# Reading the interface of a minibinder against a TonB C-terminal domain-containing protein

The starting design was a 65-residue helical minibinder that laid its second and third helices against a TonB C-terminal domain-containing protein from Pseudomonadota. Every structure here, and every gain, loss or tie, was computed rather than measured.

Target sequence: MKKGLAILGVLLLSACAGSQSARVGAEMILPPLAPQMKMQTQELFLMASHLNPDVLPDYPAELLADGPEQATVCAELVVDENGAVAWTAPLRGGPQCPPEALPALAPFERAVEQAVRRWEFTAAAVCTFPPGVEKNDDCAGEGVVEKKVPLRMAFVFDFSRSERRGRFSGTSGR

Starting design: FNYDLIYEVLKDVDDEELRDNYAYYLIQYVKMKLKFRGIDEDDVSDEEMMELLKEAYRQFRFLFQ

Predicted complex (target, then binder):
């Protein structure tokens, strides 16, 4: 039946319509206005290490169909002495972040907050080594003192989605 | 890590003990950035590694004196 091809074309329309893909990446950046740390030569700073880096914000579901193809937002946070995120807030200003609060970015900033609150780290620490004890990242050795400290961090998040346009032609009918 | 690249970045630091402390920070910084990118440090070219180490050193100077 040759004329049924037009009807099957309508069926293909249904299969091709509305395909969306979304991606979110995160990058560590320098927190603004962070106080400088003064470290003695016998001290070693152990940076907090991210334990669940696969936890990322989702592209806001309400924007998947018609939201921006690209959005960039930032967050600052504090990792406490237990490795938990003690607080987080949107970060604005500077070369990598939105210059100001923008209503269009609020859904992305909320998605970031939700993900960052689930982040877990090893706690940051300052280890103090007595003379003659070799420095190490386990704070191991006779007389070594480990002090866990809170750490301020900042991140930029890049949201992207691809939109397929048209009902029949997203992939040239392959 | 390629320590030749790390100590090239740190060549202006005269005190050997401080230079070793700074090297440890640069390593931690680069590892954290690569972790968020999902990239193994062994898969990073020397050219890209040098750029990451330079970035870490710029941020180190902001955080420490």
């Amino acid at each position: 039946m040759k004329k049924g091809l037009a009807i099957l074309g309508v069926l293909l329309l249904s299969a091709c319509a509305g395909s969306q893909s979304a991606r979110v990446g995160a990058e560590m950046i320098l927190p603004p206005l962070a106080p400088q740390m003064k470290m003695q030569t016998q001290e070693l700073f152990l940076m907090a290490s991210h334990l669940n880096p696969d936890v990322l914000p989702d592209y806001p579901a309400e924007l998947l169909a018609d939201g921006p193809e690209q959005a960039t937002v930032c967050a600052e946070l504090v990792v406490d002495e237990n490795g938990a995120v003690a607080w987080t807030a949107p970060l604005r200003g500077g070369p990598q972040c939105p210059p100001e609060a923008l209503p269009a970015l609020a859904p992305f900033e909320r998605a970031v907050e939700q993900a960052v609150r689930r982040w877990e780290f090893t706690a940051a620490a300052v280890c103090t080594f007595p003379p003659g004890v070799e420095k190490n990242d386990d704070c191991a050795g006779e007389g070594v003192v480990e002090k866990k400290v809170p750490l301020r961090m900042a991140f930029v998040f890049d949201f992207s989605r691809s939109e397929r346009r048209g009902r029949f032609s997203g992939t040239s009918g392959r | 890590f390629n320590y030749d690249l790390i100590y090239e970045v740190l060549k202006d630091v005269d005190d050997e003990e401080l230079r070793d402390n700074y090297a440890y920070y640069l390593i931690q910084y680069v590892k954290m950035k690569l972790k968020f990118r999902g990239i193994d440090e062994d898969d990073v070219s020397d050219e890209e590694m040098m750029e990451l180490l330079k970035e870490a050193y710029r941020q180190f100077r902001f955080l420490f004196q």

Helix 2 ran from the target's Thr41 and Lys135, past its Leu44 to His50 stretch, to its Glu27 and Met28. Helix 3 and the tail followed the target loop from Leu30 to Met39. Each variant was built on the best design so far, called the working design, and all mutations were in the binder.

## Early helix 2 and the face of helix 3

Asn21His appeared to leave predicted affinity far lower. Early in helix 2, Asn21 had hydrogen-bonded to the target's Lys135 and Thr41 backbone. A rigid ring may have fitted less easily than the small amide, but the variant had no reliable bound model to check.

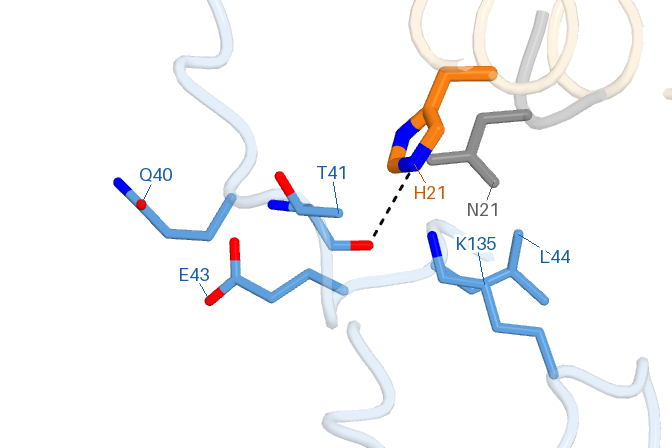
Asn21His near target Thr41, Glu43 and Lys135, with the old side chain in gray, the new one in orange and target residues in blue. Dashes in these pictures mark polar contacts in a single prediction; only those that persist from model to model count as bonds in the text.

With Gln59His, the modelled complex seemed about as tightly bound. Either side chain at this helix 3 position rested against target Leu30. Binder Lys35 lost its hydrogen bond to target Ser49, and the mutation was not kept.

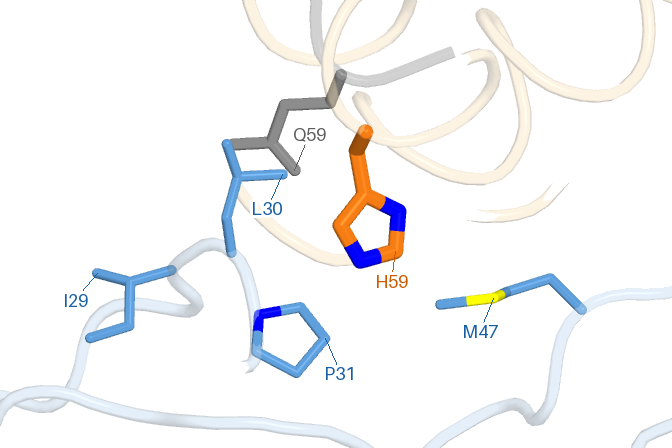
Gln59His beside target Ile29, Leu30 and Pro31.

Asn21Lys, placed in the working design, shifted predicted binding very unfavorably. It replaced a neutral partner of target Lys135 with a like charge, but no trustworthy pose emerged to show whether that mattered. The starting design stayed in place.

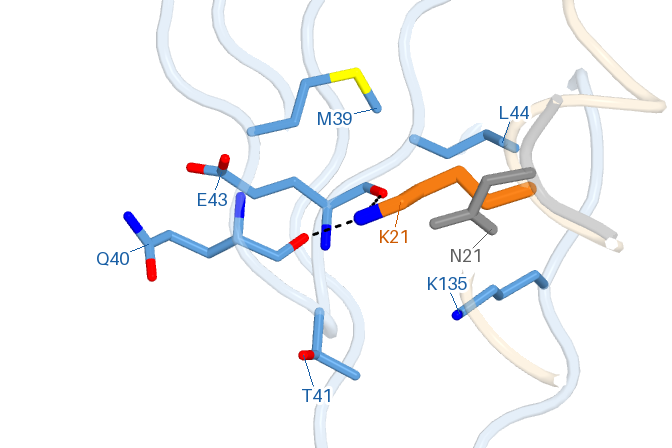
Asn21Lys among target Thr41, Leu44 and Lys135.

## Late helix 2 and the end of helix 3

With Phe36Leu, predicted binding improved, and this became the working design. Late in helix 2, Phe36 had touched target His50, Trp119 and Phe155. Leucine kept Phe155 and exchanged the others for target Glu27 and Met28. Binder Tyr24 also gained a hydrogen bond to the target's Lys135 backbone, and binder Met32 reached target Met47. The smaller hydrophobic side chain may have let the whole helix settle better.

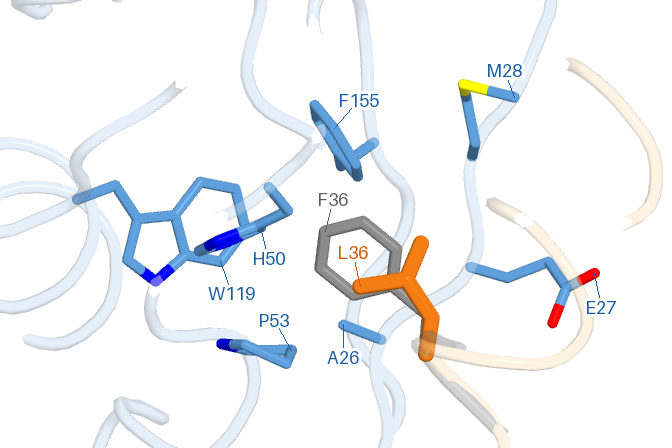
Phe36Leu with target Glu27, Met28, His50, Trp119 and Phe155.

Against the target, the Leu63Tyr variant was predicted to perform far worse than the working design. At the end of helix 3, Leu63 had made a backbone-to-backbone hydrogen bond with target Met37. Tyrosine could in principle do the same, so that contact did not explain why the variant could not be placed with confidence.

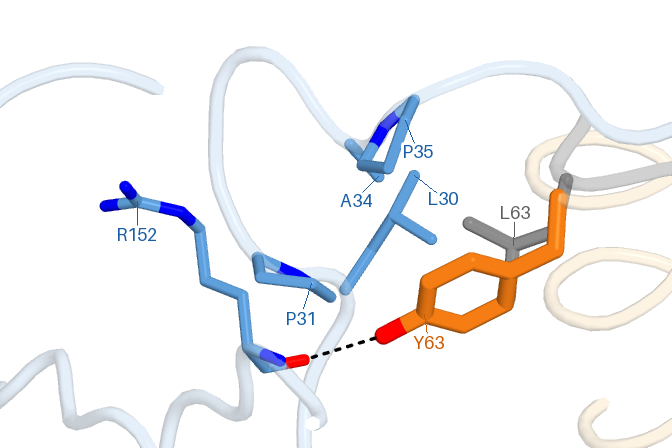
Leu63Tyr near target Leu30, Pro31 and Arg152.

## The polar contacts of helix 2 and the target's Leu30 loop

Asn21His, now alongside Leu36, seemed to leave computed affinity much lower. Histidine preserved the hydrogen bonds to target Lys135 and to the target's Thr41 and Glu43 backbones. However, it leaned on target Thr41 instead of Leu44, while binder Leu18 lost Thr41 and binder Leu36 gained target His50. Keeping the hydrogen bonds was apparently not enough, perhaps because the ring sat poorly.

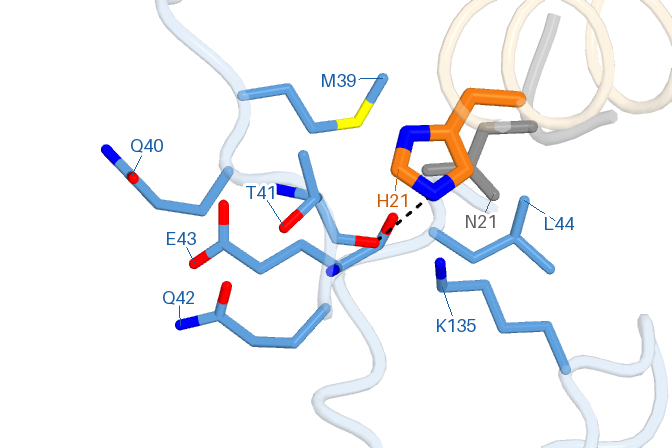
Asn21His with target Thr41, Glu43, Leu44 and Lys135.

With Lys33Thr, the complex was predicted to be far more loosely bound, and its geometry was uncertain. Lys33, in helix 2, had formed a salt bridge with target Glu27 and a hydrogen bond to the target's Met28 backbone. Short, uncharged threonine probably could replace neither.

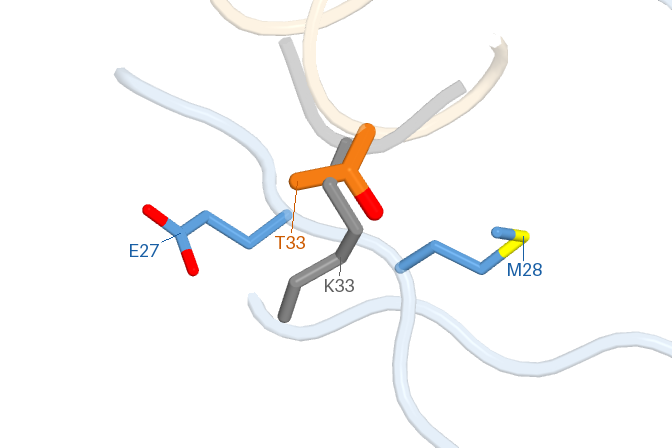
Lys33Thr opposite target Glu27 and Met28.

Gln59His, placed in the Leu36 working design, shifted predicted binding unfavorably. Histidine kept target Leu30 and added Pro31, but binder Tyr24, Met32 and Leu36 lost touch with target Asp137, Met47 and Glu27, respectively. A local gain on helix 3 may have come at the expense of helix 2.

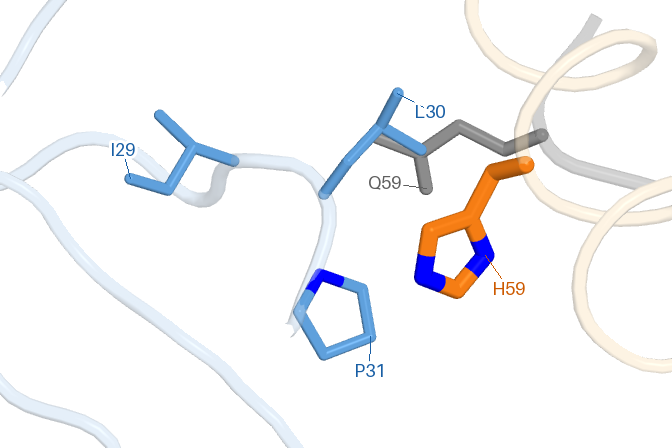
Gln59His against target Ile29, Leu30 and Pro31.

With Arg37Asn, predicted binding weakened sharply, leaving no dependable pose. Arg37, late in helix 2, had lain against target Glu27 and formed a salt bridge with it. Asparagine lacks both the reach and the charge, so this suggested that Glu27 was best served by both of its basic partners.

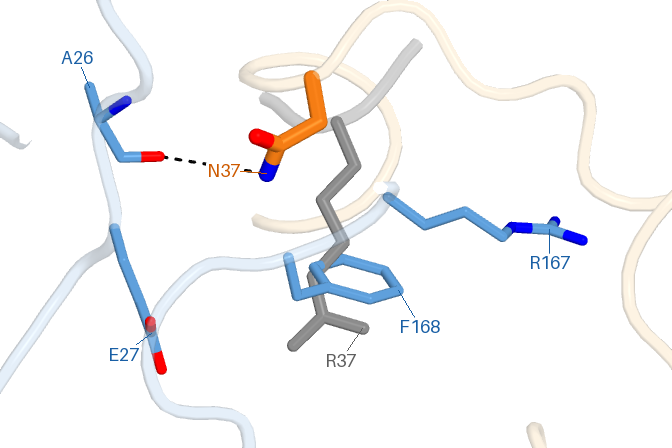
Arg37Asn near target Glu27, Arg167 and Phe168.

The variant combining Lys33Arg, Lys35Ala and Gln59Ile performed far worse than the working design in the predictions. Arginine kept the charge facing target Glu27, alanine removed the side chain that bonded to target Ser49 and the His50 backbone, and isoleucine put a branched group by target Leu30. Without a credible complex or separate tests, no one mutation could be blamed. The working design still carried only Phe36Leu.

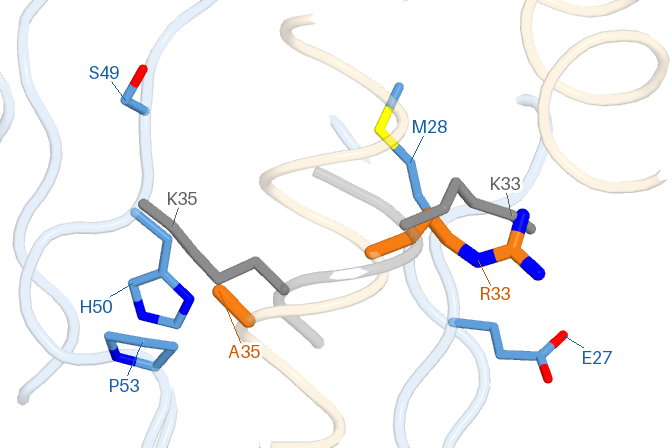
Lys33Arg and Lys35Ala with target Glu27, Met28, Ser49, His50 and Pro53.

## The surface around target Ser49 and His50

Together, Met32Glu, Gln59His and Phe62Ala appeared to leave predicted affinity higher, and all three were carried forward. In helix 2, Met32 had packed against target Met28, Met47, Ser49, His50 and Phe121. Glutamate still touched the first three, and added hydrogen bonds to Ser49 and the His50 backbone.

On helix 3, His59 contacted target Ile29 as well as Leu30, and bonded to the Leu30 backbone. Where Phe62 had only grazed target Pro31 and Gln36, Ala62 met Leu30 and bonded through its backbone to Gln36. The credit belonged to the combination.

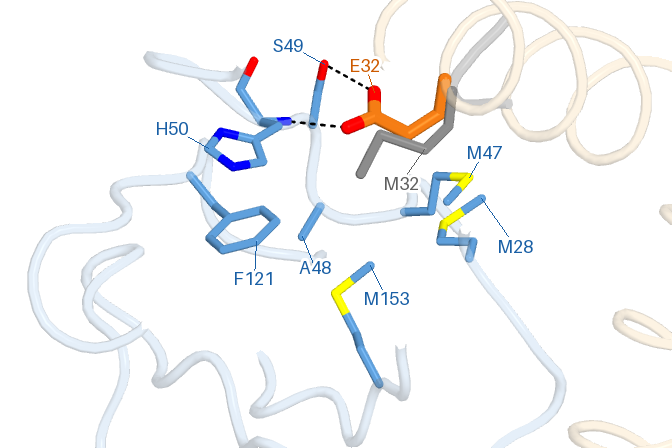
Met32Glu among target Met28, Met47, Ser49 and His50.

With Glu17Asn, Leu18Lys and Glu32Leu, all in helix 2, the modelled complex seemed much more loosely bound. Asn17 still touched target Thr41 but lost the salt bridge to target Lys135. Lys18 gave up Thr41 without finding a steady partner, and Leu32 touched target Met28 and His50 without hydrogen bonding. Binder Asn21 and Lys35 also lost their bonds to the target's Thr41 backbone and Ser49, respectively.

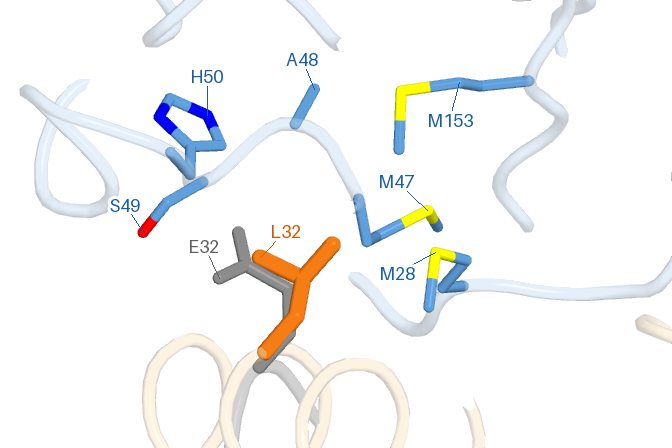
Glu32Leu beside target Met28, Ser49 and His50.

Glu32Leu alone, placed in the working design, shifted computed binding very unfavorably. Leucine touched only target Met28. Binder Lys35 lost its bond to target Ser49, and binder Tyr24 lost its bond to the target's Lys135 backbone. New packing by binder Tyr25 and Phe60 did not compensate, suggesting that this site rewarded a hydrogen-bond acceptor over a branched hydrophobe. Because this mutation sufficed for a large drop, the separate effects of Glu17Asn and Leu18Lys remained unknown.

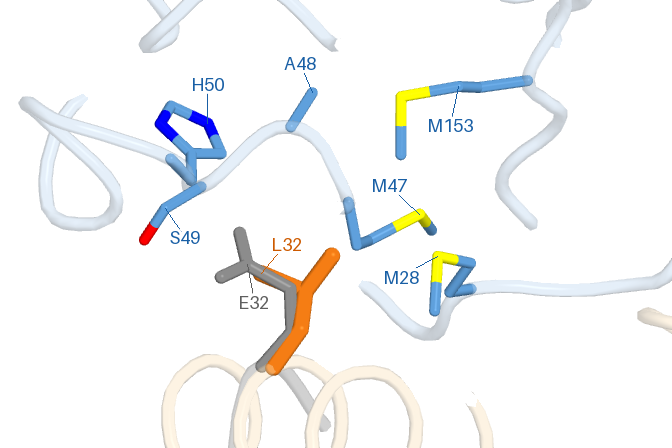
Glu32Leu with target Met28, Met47, Ser49 and His50.

## Along helix 2 and out to the tail

With Asn21Lys in this newer working design, predicted binding held roughly steady, and Asn21 was retained. Lysine gave up the bond to the target's Thr41 backbone but reached the Gln40 and Glu43 backbones, touched target Met39 and kept target Leu44. Binder Leu18 lost target Thr41, as it had with His21, so that loss alone probably did not explain histidine's result. Flexible lysine could apparently find substitute contacts here, although it had fared badly in the starting design.

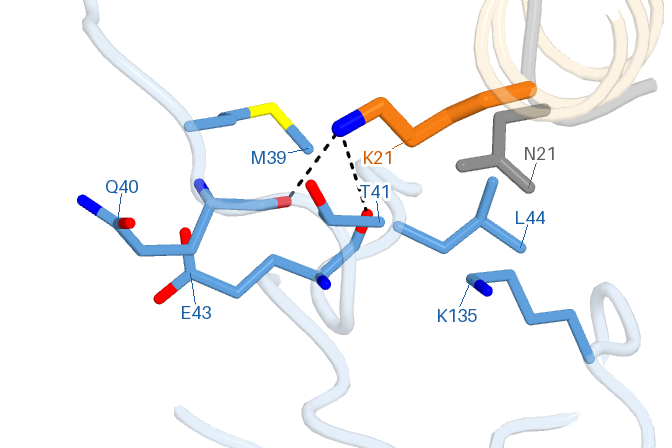
Asn21Lys with target Met39, Gln40, Glu43 and Leu44.

The variant with Glu32Lys, Glu55Pro and Gln65Ala was computed to perform far worse than the working design, and no reliable pose was found. Lys32 reversed the charge facing target Ser49 and His50. Glu55 had only brushed target Met28, but proline there could have distorted helix 3. In the tail, Gln65 had bonded to target Met37 through its backbone, which alanine could also supply. The first two mutations were thus the likelier causes, though neither was isolated.

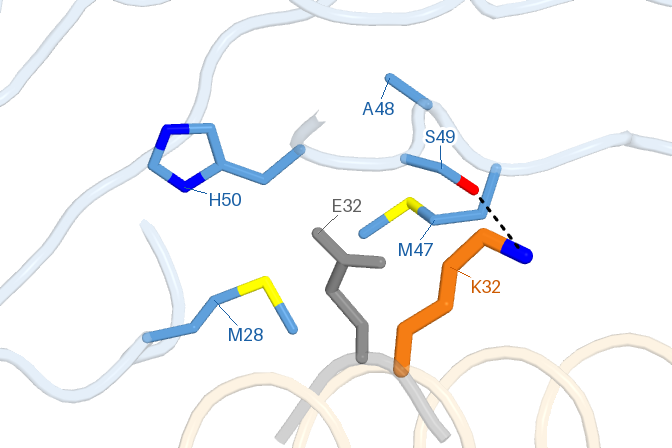
Glu32Lys near target Met47, Ser49 and His50.

Leu63Tyr, in the current working design, seemed to leave predicted affinity higher, and it was kept. Tyrosine preserved the backbone bond to target Met37, packed against target Pro31 and Leu151, and hydrogen-bonded to the target's Arg152 backbone. Binder Ala62 traded its contacts with target Leu30 and Gln36 for Pro31. The same mutation had done very poorly next to Phe62, so the smaller neighbor may have made room, although positions 32 and 59 had also changed.

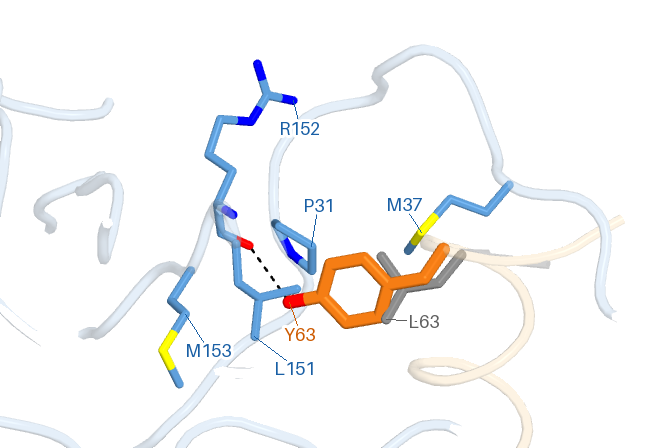
Leu63Tyr with target Pro31, Met37, Leu151 and Arg152.

## The whole interface

The best design carried Met32Glu, Phe36Leu, Gln59His, Phe62Ala and Leu63Tyr. It was predicted to bind far better than the start, with a confidently modelled interface.

Final design: FNYDLIYEVLKDVDDEELRDNYAYYLIQYVKEKLKLRGIDEDDVSDEEMMELLKEAYRHFRAYFQ

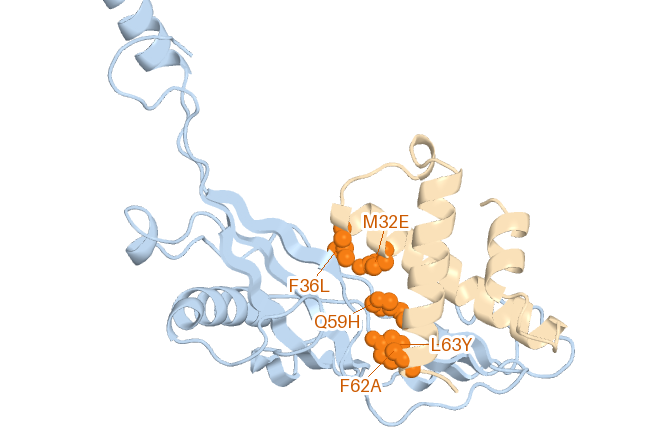
The final complex, with the target in pale blue, the binder in pale orange and side chains that differ from the start as orange spheres.

On helix 2, the predictions favored long, basic side chains at 33 and 37 facing target Glu27, glutamate at 32 bonding to target Ser49 and His50, and leucine over phenylalanine at 36. Asparagine was the dependable choice at 21. Binder Tyr24, Gln28 and Lys35 also lined the interface but were never tested alone. On helix 3, the predictions favored tyrosine at 63 reaching target Leu151 and Arg152, but only in the design that already had Glu32, His59 and Ala62.

They disfavored histidine at 21, leucine in place of Glu32, and short, neutral side chains at 33 or 37. Lys21, His59 and Tyr63 each fared differently as the surrounding sequence changed, so their predicted effects should not be assumed to transfer between designs.